Fitting a helical minibinder to a nucleoid-associated protein

A surface that mixes hydrophobic side chains with charged and polar ones poses a chemical problem: a binder has to cover the greasy parts without stripping water from polar groups and leaving them unpartnered. The target here, nucleoid-associated protein BJP41_08845 from Candidatus Hamiltonella defensa, presented such a surface across its helices and C-terminal tail. All structures and outcomes below were computational predictions, and none was tested by experiment.

Target sequence: MLDNKEIFKEAQKMQDKMQEIQAEIDKLKITGKSGNGLVEIVINGACNCIEVKIDSSLLVKETDKKVVEELVAAAFNHGVKQLSEQKTKKIQLLSKNISLTSDLKLPF

Starting binder, 89 residues: PSEAERAEQARAIAHVMIYLSGLVAGLERAEADLRRRGELSEELEREIIRYIRGFQRQNPENYRLLTETAPPEEVARLLREYAEARRRQ

Folding the sequences together gives this model.
Amino acid sequence: MLDNKEIFKEAQKMQDKMQEIQAEIDKLKITGKSGNGLVEIVINGACNCIEVKIDSSLLVKETDKKVVEELVAAAFNHGVKQLSEQKTKKIQLLSKNISLTSDLKLPF
Amino acid sequence: PSEAERAEQARAIAHVMIYLSGLVAGLERAEADLRRRGELSEELEREIIRYIRGFQRQNPENYRLLTETAPPEEVARLLREYAEARRRQ
Repeated sequence: MLDNKEIFKEAQKMQDKMQEIQAEIDKLKITGKSGNGLVEIVINGACNCIEVKIDSSLLVKETDKKVVEELVAAAFNHGVKQLSEQKTKKIQLLSKNISLTSDLKLPF
Repeated sequence: PSEAERAEQARAIAHVMIYLSGLVAGLERAEADLRRRGELSEELEREIIRYIRGFQRQNPENYRLLTETAPPEEVARLLREYAEARRRQ
């Protein structure tokens, strides 16, 4: 006989945990940086750009355009990497807390 | 990240993916077992269905998060190994 209280408890707990992780991610604000901080880009947990800050020293010469473009891309990519690392850490913690039952067999 | 760290990450992702799908199957099996034994009240049936539908609504987004986070080749390998292990049982 399956312990139906166990499966319902696990289902409720897992739904709550996934919702909590998504809510934590939605609240994240990550600052990606490049050029020793001359360019900063703030992204949220959905990877939407919230703010771009470019130091005015980069906006003097027309030849600075290519440098600015490259630093913006680098700052964004840095932010995306940081966001991915935060998501991975949350999933790793969740994985450690999952209980195995007779109905949920895993290869490890 | 190191090779060992990437492997640990892939295992965690695969573990969560399998667990999410396994909960739906477990709820369906529990409903069937209770119905067969005559122990499924209307209230309990509604509760089980609510959980199943809740996961069905949430799982596309859950899996999107997991696949965005995963090293996909390693996760795919682990999922295949899991499927093979289940067939041998």

Each step mutated the best design so far, and its mutations were kept only if the variant scored above that design. Residues belong to the binder unless marked as the target's.

Step 1, G26T + R29Y + L34S, was predicted to be severely damaging. On helix 1, G26 and L34 had only grazed target I7 and N4, respectively, and R29 had no stable contact. The variant could not be placed reliably on the target, so its contacts were unknown, and the sparse old ones did not explain the loss.

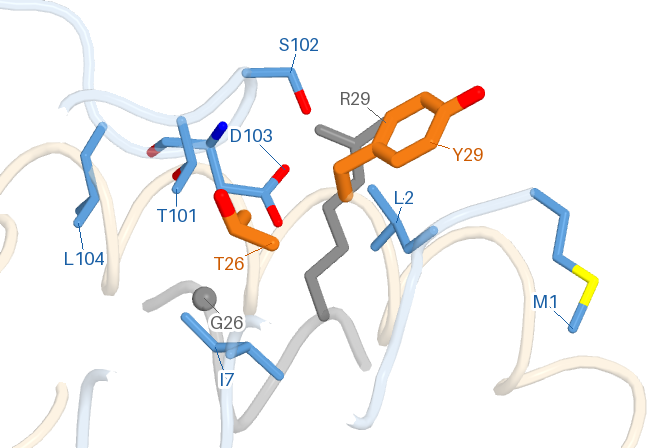
R29Y and G26T overlaid on the earlier pose near target M1, I7 and L104, with old side chains gray, new ones orange and target residues blue. Throughout, dashed lines are the polar contacts of just the one model drawn; the text follows the consensus of the predictions, so the two can differ.

Step 2, E3P + Y19R + S21E, scored above the starting design. On helix 1, Y19 had hydrogen-bonded to target E10 and lain against target M14, I98 and L104. R19 formed a salt bridge with that glutamate and still touched target I98, while A14 gained contact with target F108. Arginine plausibly suited this spot by offering a positive tip on a long aliphatic stem. Positions 3 and 21 had no stable contacts before or after, but no mutation was tested alone, and all three were carried forward.

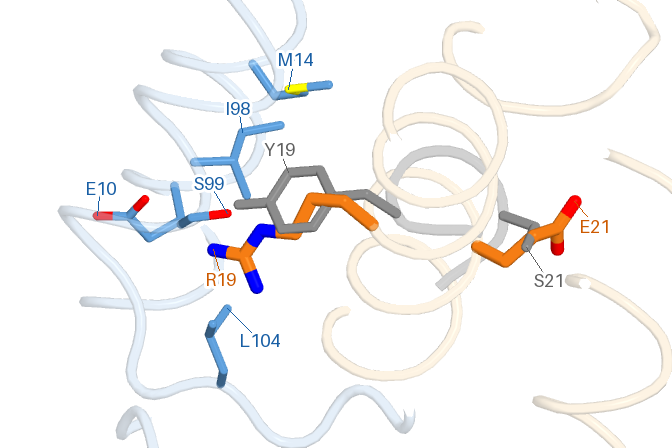
Y19R and S21E with target E10, M14, I98 and L104.

Step 3, E47R + R86Q, scored far below the best design so far. Neither E47 on helix 2 nor R86 on helix 3 had steadily touched the target, and the variant had no dependable pose, so contacts offered no explanation.

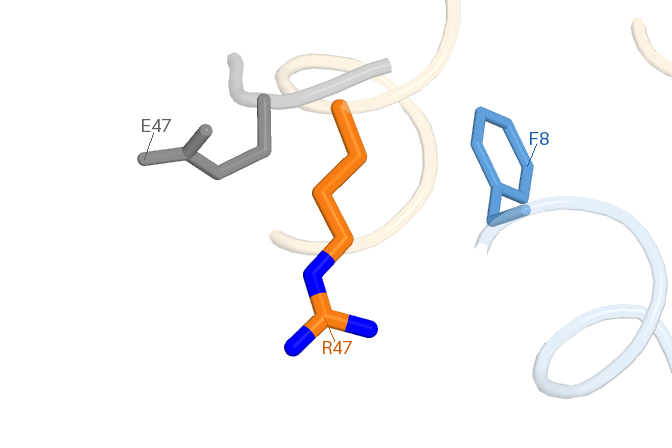
E47R with target F8.

In step 4, Q9V + I18N was predicted to be very damaging. On helix 1, Q9 had rested on target T88, and I18 on L106 and F108 of the target's tail. No trustworthy complex emerged. Polar asparagine may have suited that hydrophobic tail poorly, though Q9V could also have contributed.

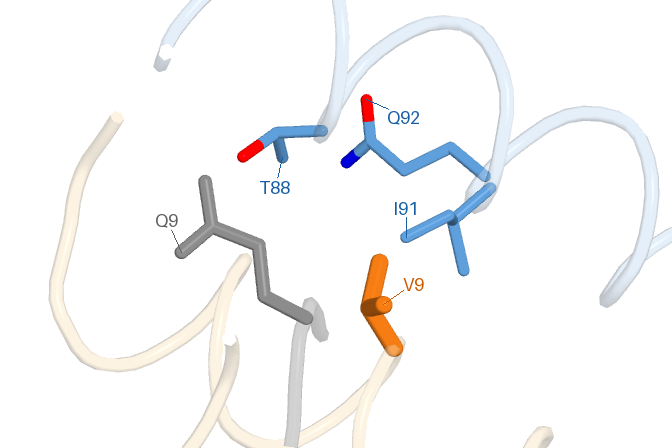
Q9V with target T88, I91 and Q92.

Step 5 made I18S + L78Q and scored far lower, with no clear placement. Both I18 and L78, on helix 3, had touched target F108. Making them polar probably removed a hydrophobic seat for its ring, and may have loosened the binder's own core.

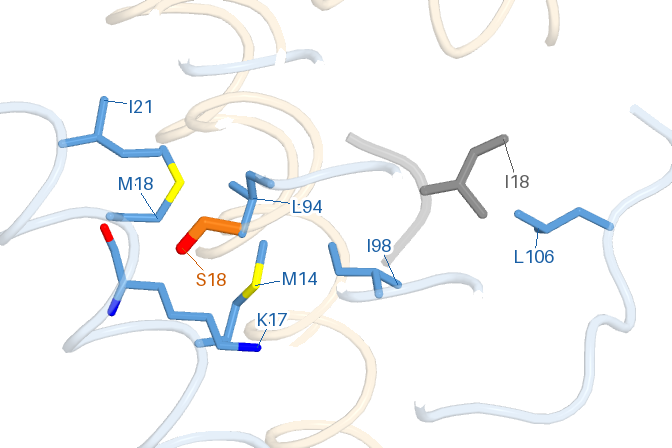
I18S overlaid on the earlier pose near target L94, I98 and L106.

For step 6, H15Q + Y51F + Y82S, the prediction was heavy damage. H15 on helix 1 had hydrogen-bonded to target S95, Y51 on helix 2 had done so to target Q12, and Y82 on helix 3 had covered target L106 and P107. Phenylalanine lacks tyrosine's hydroxyl and serine lacks its ring, but with three changes and an uncertain pose, the blame could not be divided.

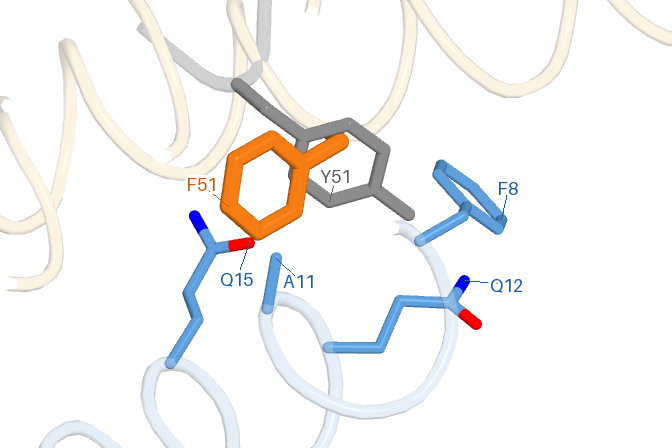
Y51F with target F8, A11, Q12 and Q15.

Step 7, E68K + L78M, scored far below the best design so far and gave no reliable complex. E68 on helix 2 had no lasting contact, whereas L78 had met target F108. Methionine is also hydrophobic, so shape at 78 or the charge reversal at 68 may have mattered.

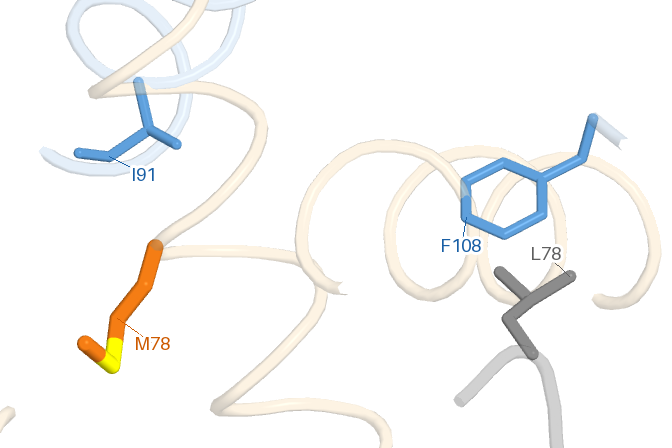
L78M overlaid on the earlier pose near target I91 and F108.

The single mutation of step 8, E42P, was predicted to be severely damaging. E42 had made no stable target contact, yet the pose became uncertain. Proline lacks a backbone amide hydrogen and might have disturbed helix 2.

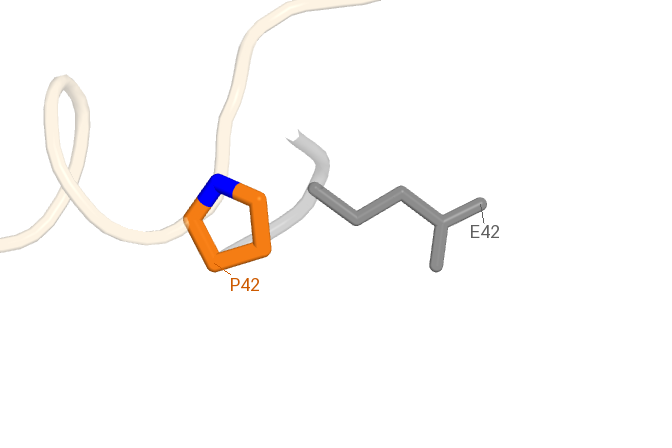
E42P overlaid on the earlier pose, with no target residue near enough to draw.

Step 9, Y51R + F55N, scored much lower. On helix 2, Y51 had hydrogen-bonded to target Q12, and F55 had lain across target A11, M14 and Q15. The new contacts could not be determined, but exchanging both rings for polar groups probably left this target helix without hydrophobic cover.

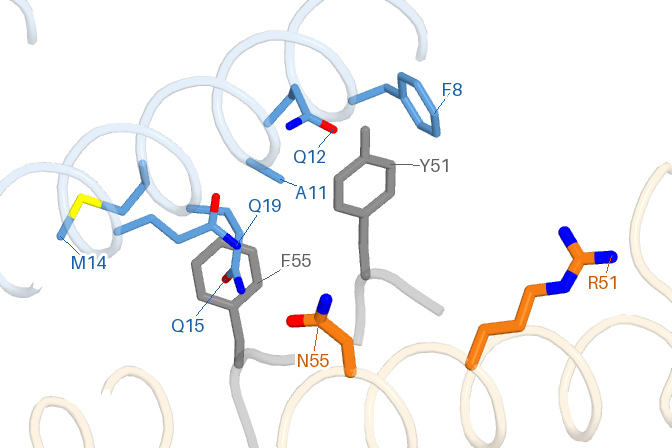
F55N and Y51R overlaid on the earlier pose near target A11, Q12, M14 and Q15.

In step 10, E47R + Y82S + R86Q was predicted to be highly damaging, leaving no credible pose. Y82S removed the ring that had met target L106 and P107. The other two mutations had already done badly in step 3, however, so this said little about Y82.

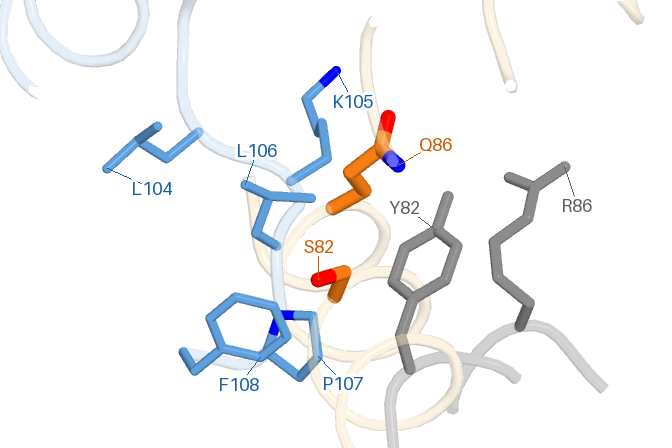
Y82S and R86Q overlaid on the earlier pose near target L106, P107 and F108.

Step 11, H15M + G26V, scored far below the best design so far, and its placement was unresolved. Methionine could not reproduce the hydrogen bonds from H15 to the side chain and backbone of target S95, and valine added bulk where G26 had brushed target I7. Either might have been responsible.

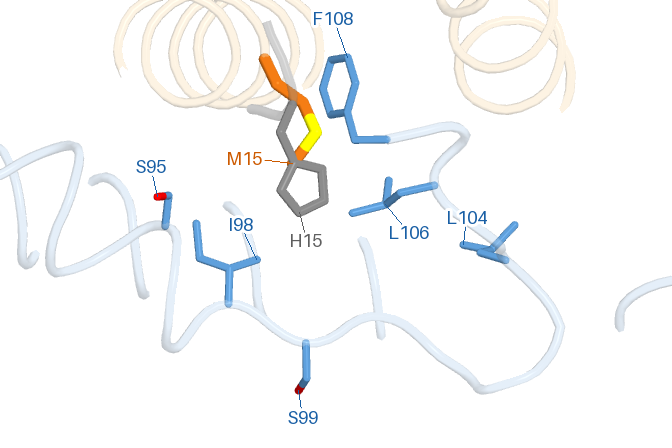
H15M with target S95, I98, S99 and L106.

Step 12 combined A14S + V16M + L27W and was predicted to be very damaging. Along helix 1, A14 had touched target F108, V16 target L94 and S95, and L27 target I7, F8 and A11. The larger residues at 16 and 27 may have crowded these sites, though there was no dependable pose to show it.

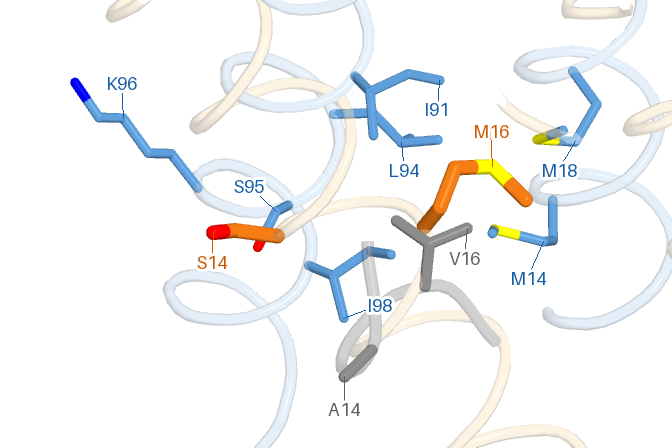
V16M and A14S overlaid on the earlier pose near target I91, L94 and S95.

Step 13, A12N + F55L, was predicted to be advantageous. N12 on helix 1 kept alanine's contact with target Q92 and added a hydrogen bond to target S95. L55 retained target M14 but gave up target A11 and Q15. Elsewhere, P1, R19 and R86 gained contacts with target E85, L106 and F108, respectively, while R11 and A14 lost target F108 and H15 lost target L106. This step alone could not show which mutation helped, and both were carried forward.

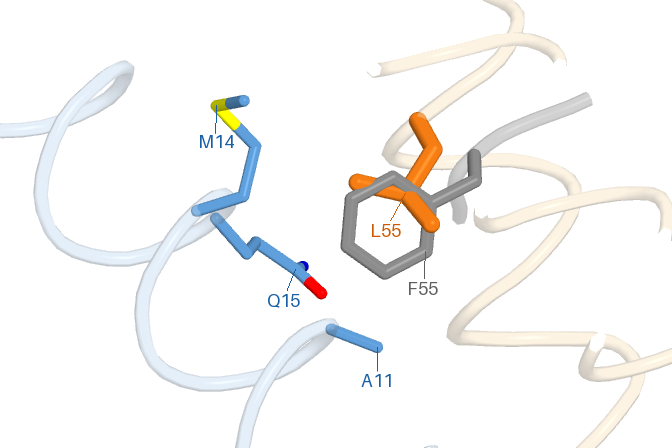
F55L with target A11, M14 and Q15.

Step 14, N12A + H15E + I18M, scored far lower and could not be placed with confidence. N12 and H15 had both hydrogen-bonded to target S95, and I18 had skimmed target F108. A partly buried negative charge beside target I98 was one possible cause, but H15E was not isolated.

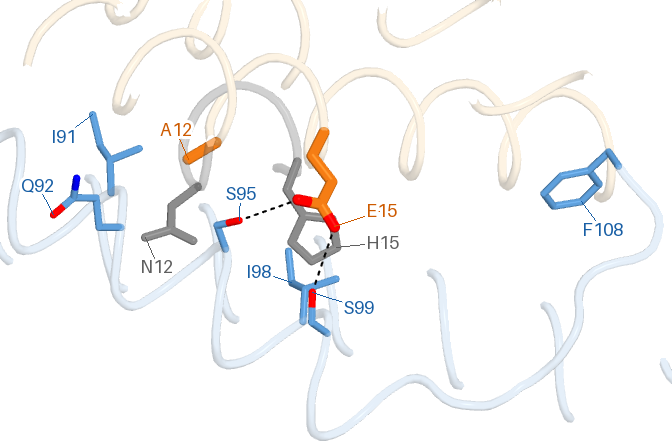
H15E and N12A with target Q92, S95 and I98.

In step 15, L44F + L65Q + R86E was predicted to be severely damaging. On helix 2, L44 had lightly touched target F8 and L65 had leaned on target S84 and K87, while R86 had met target F108. Size, polarity and charge changed together, and the uncertain pose did not separate their effects.

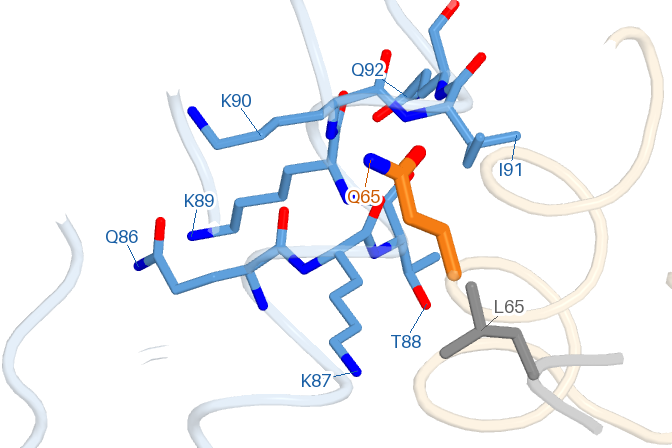
L65Q overlaid on the earlier pose near target K87, T88 and I91.

Step 16, the reversion L55F, scored far below the best design so far. Leucine had sat against target M14, and restoring the ring left no reliable pose. The smaller, branched side chain presumably fitted better. Phenylalanine had supported a complex earlier, alongside A12, so the size of the penalty may have depended on N12.

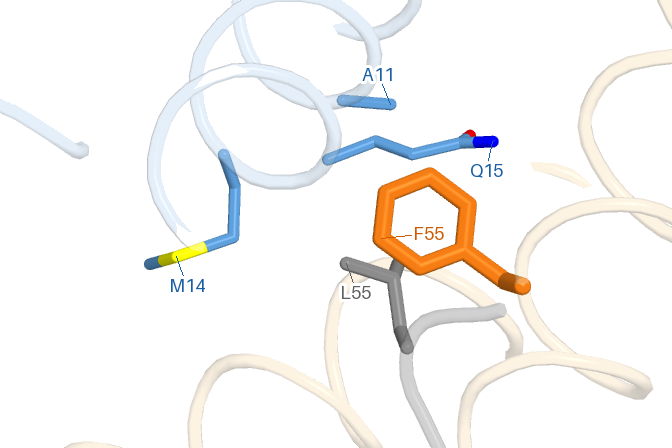
L55F with target A11, M14 and Q15.

Step 17, the reversion N12A, was predicted to be advantageous and was kept. Alanine still touched target Q92, although the hydrogen bond to target S95 and the contact of P1 with target E85 disappeared. Those losses did not explain the gain; perhaps alanine's preference for helices outweighed them. The result also isolated F55L as the helpful mutation of step 13.

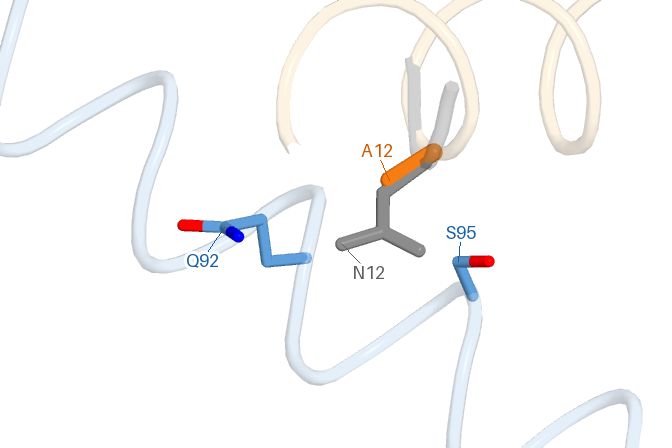
N12A with target Q92 and S95.

The best design overall carried E3P + Y19R + S21E + F55L. It scored far above the start and had a confidently predicted interface.

Final sequence: PSPAERAEQARAIAHVMIRLEGLVAGLERAEADLRRRGELSEELEREIIRYIRGLQRQNPENYRLLTETAPPEEVARLLREYAEARRRQ

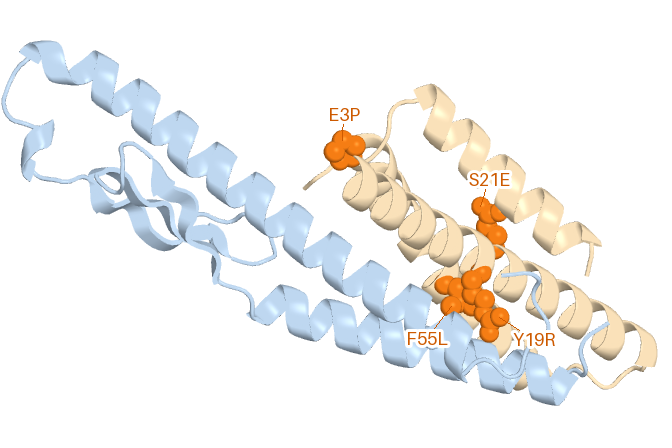
The whole final complex, with the target pale blue, the binder pale orange and side chains that differ from the start as orange spheres.

For this target, the predictions favored a hydrophobic binder face with a few well-placed polar partners. I13 and V16 covered the area around target I91, while L20, L23 and L27 covered the stretch from target I7 to M14. I18 and Y82 met target F108. The favored design paired positive R19 with target E10, and offered hydrogen bonds from H15 to target S95 and from Y51 to target Q12. The clearest preferences, each supported by a single mutation, were leucine over phenylalanine at 55 and alanine over asparagine at 12.

The predictions disfavored proline at 42. With less certainty, because the mutations came in groups, they also argued against replacing H15, putting polar residues at 18, 55 or 78, and adding bulk at 16, 26 or 27. An extra hydrogen bond or a broader contact did not by itself make a design score higher.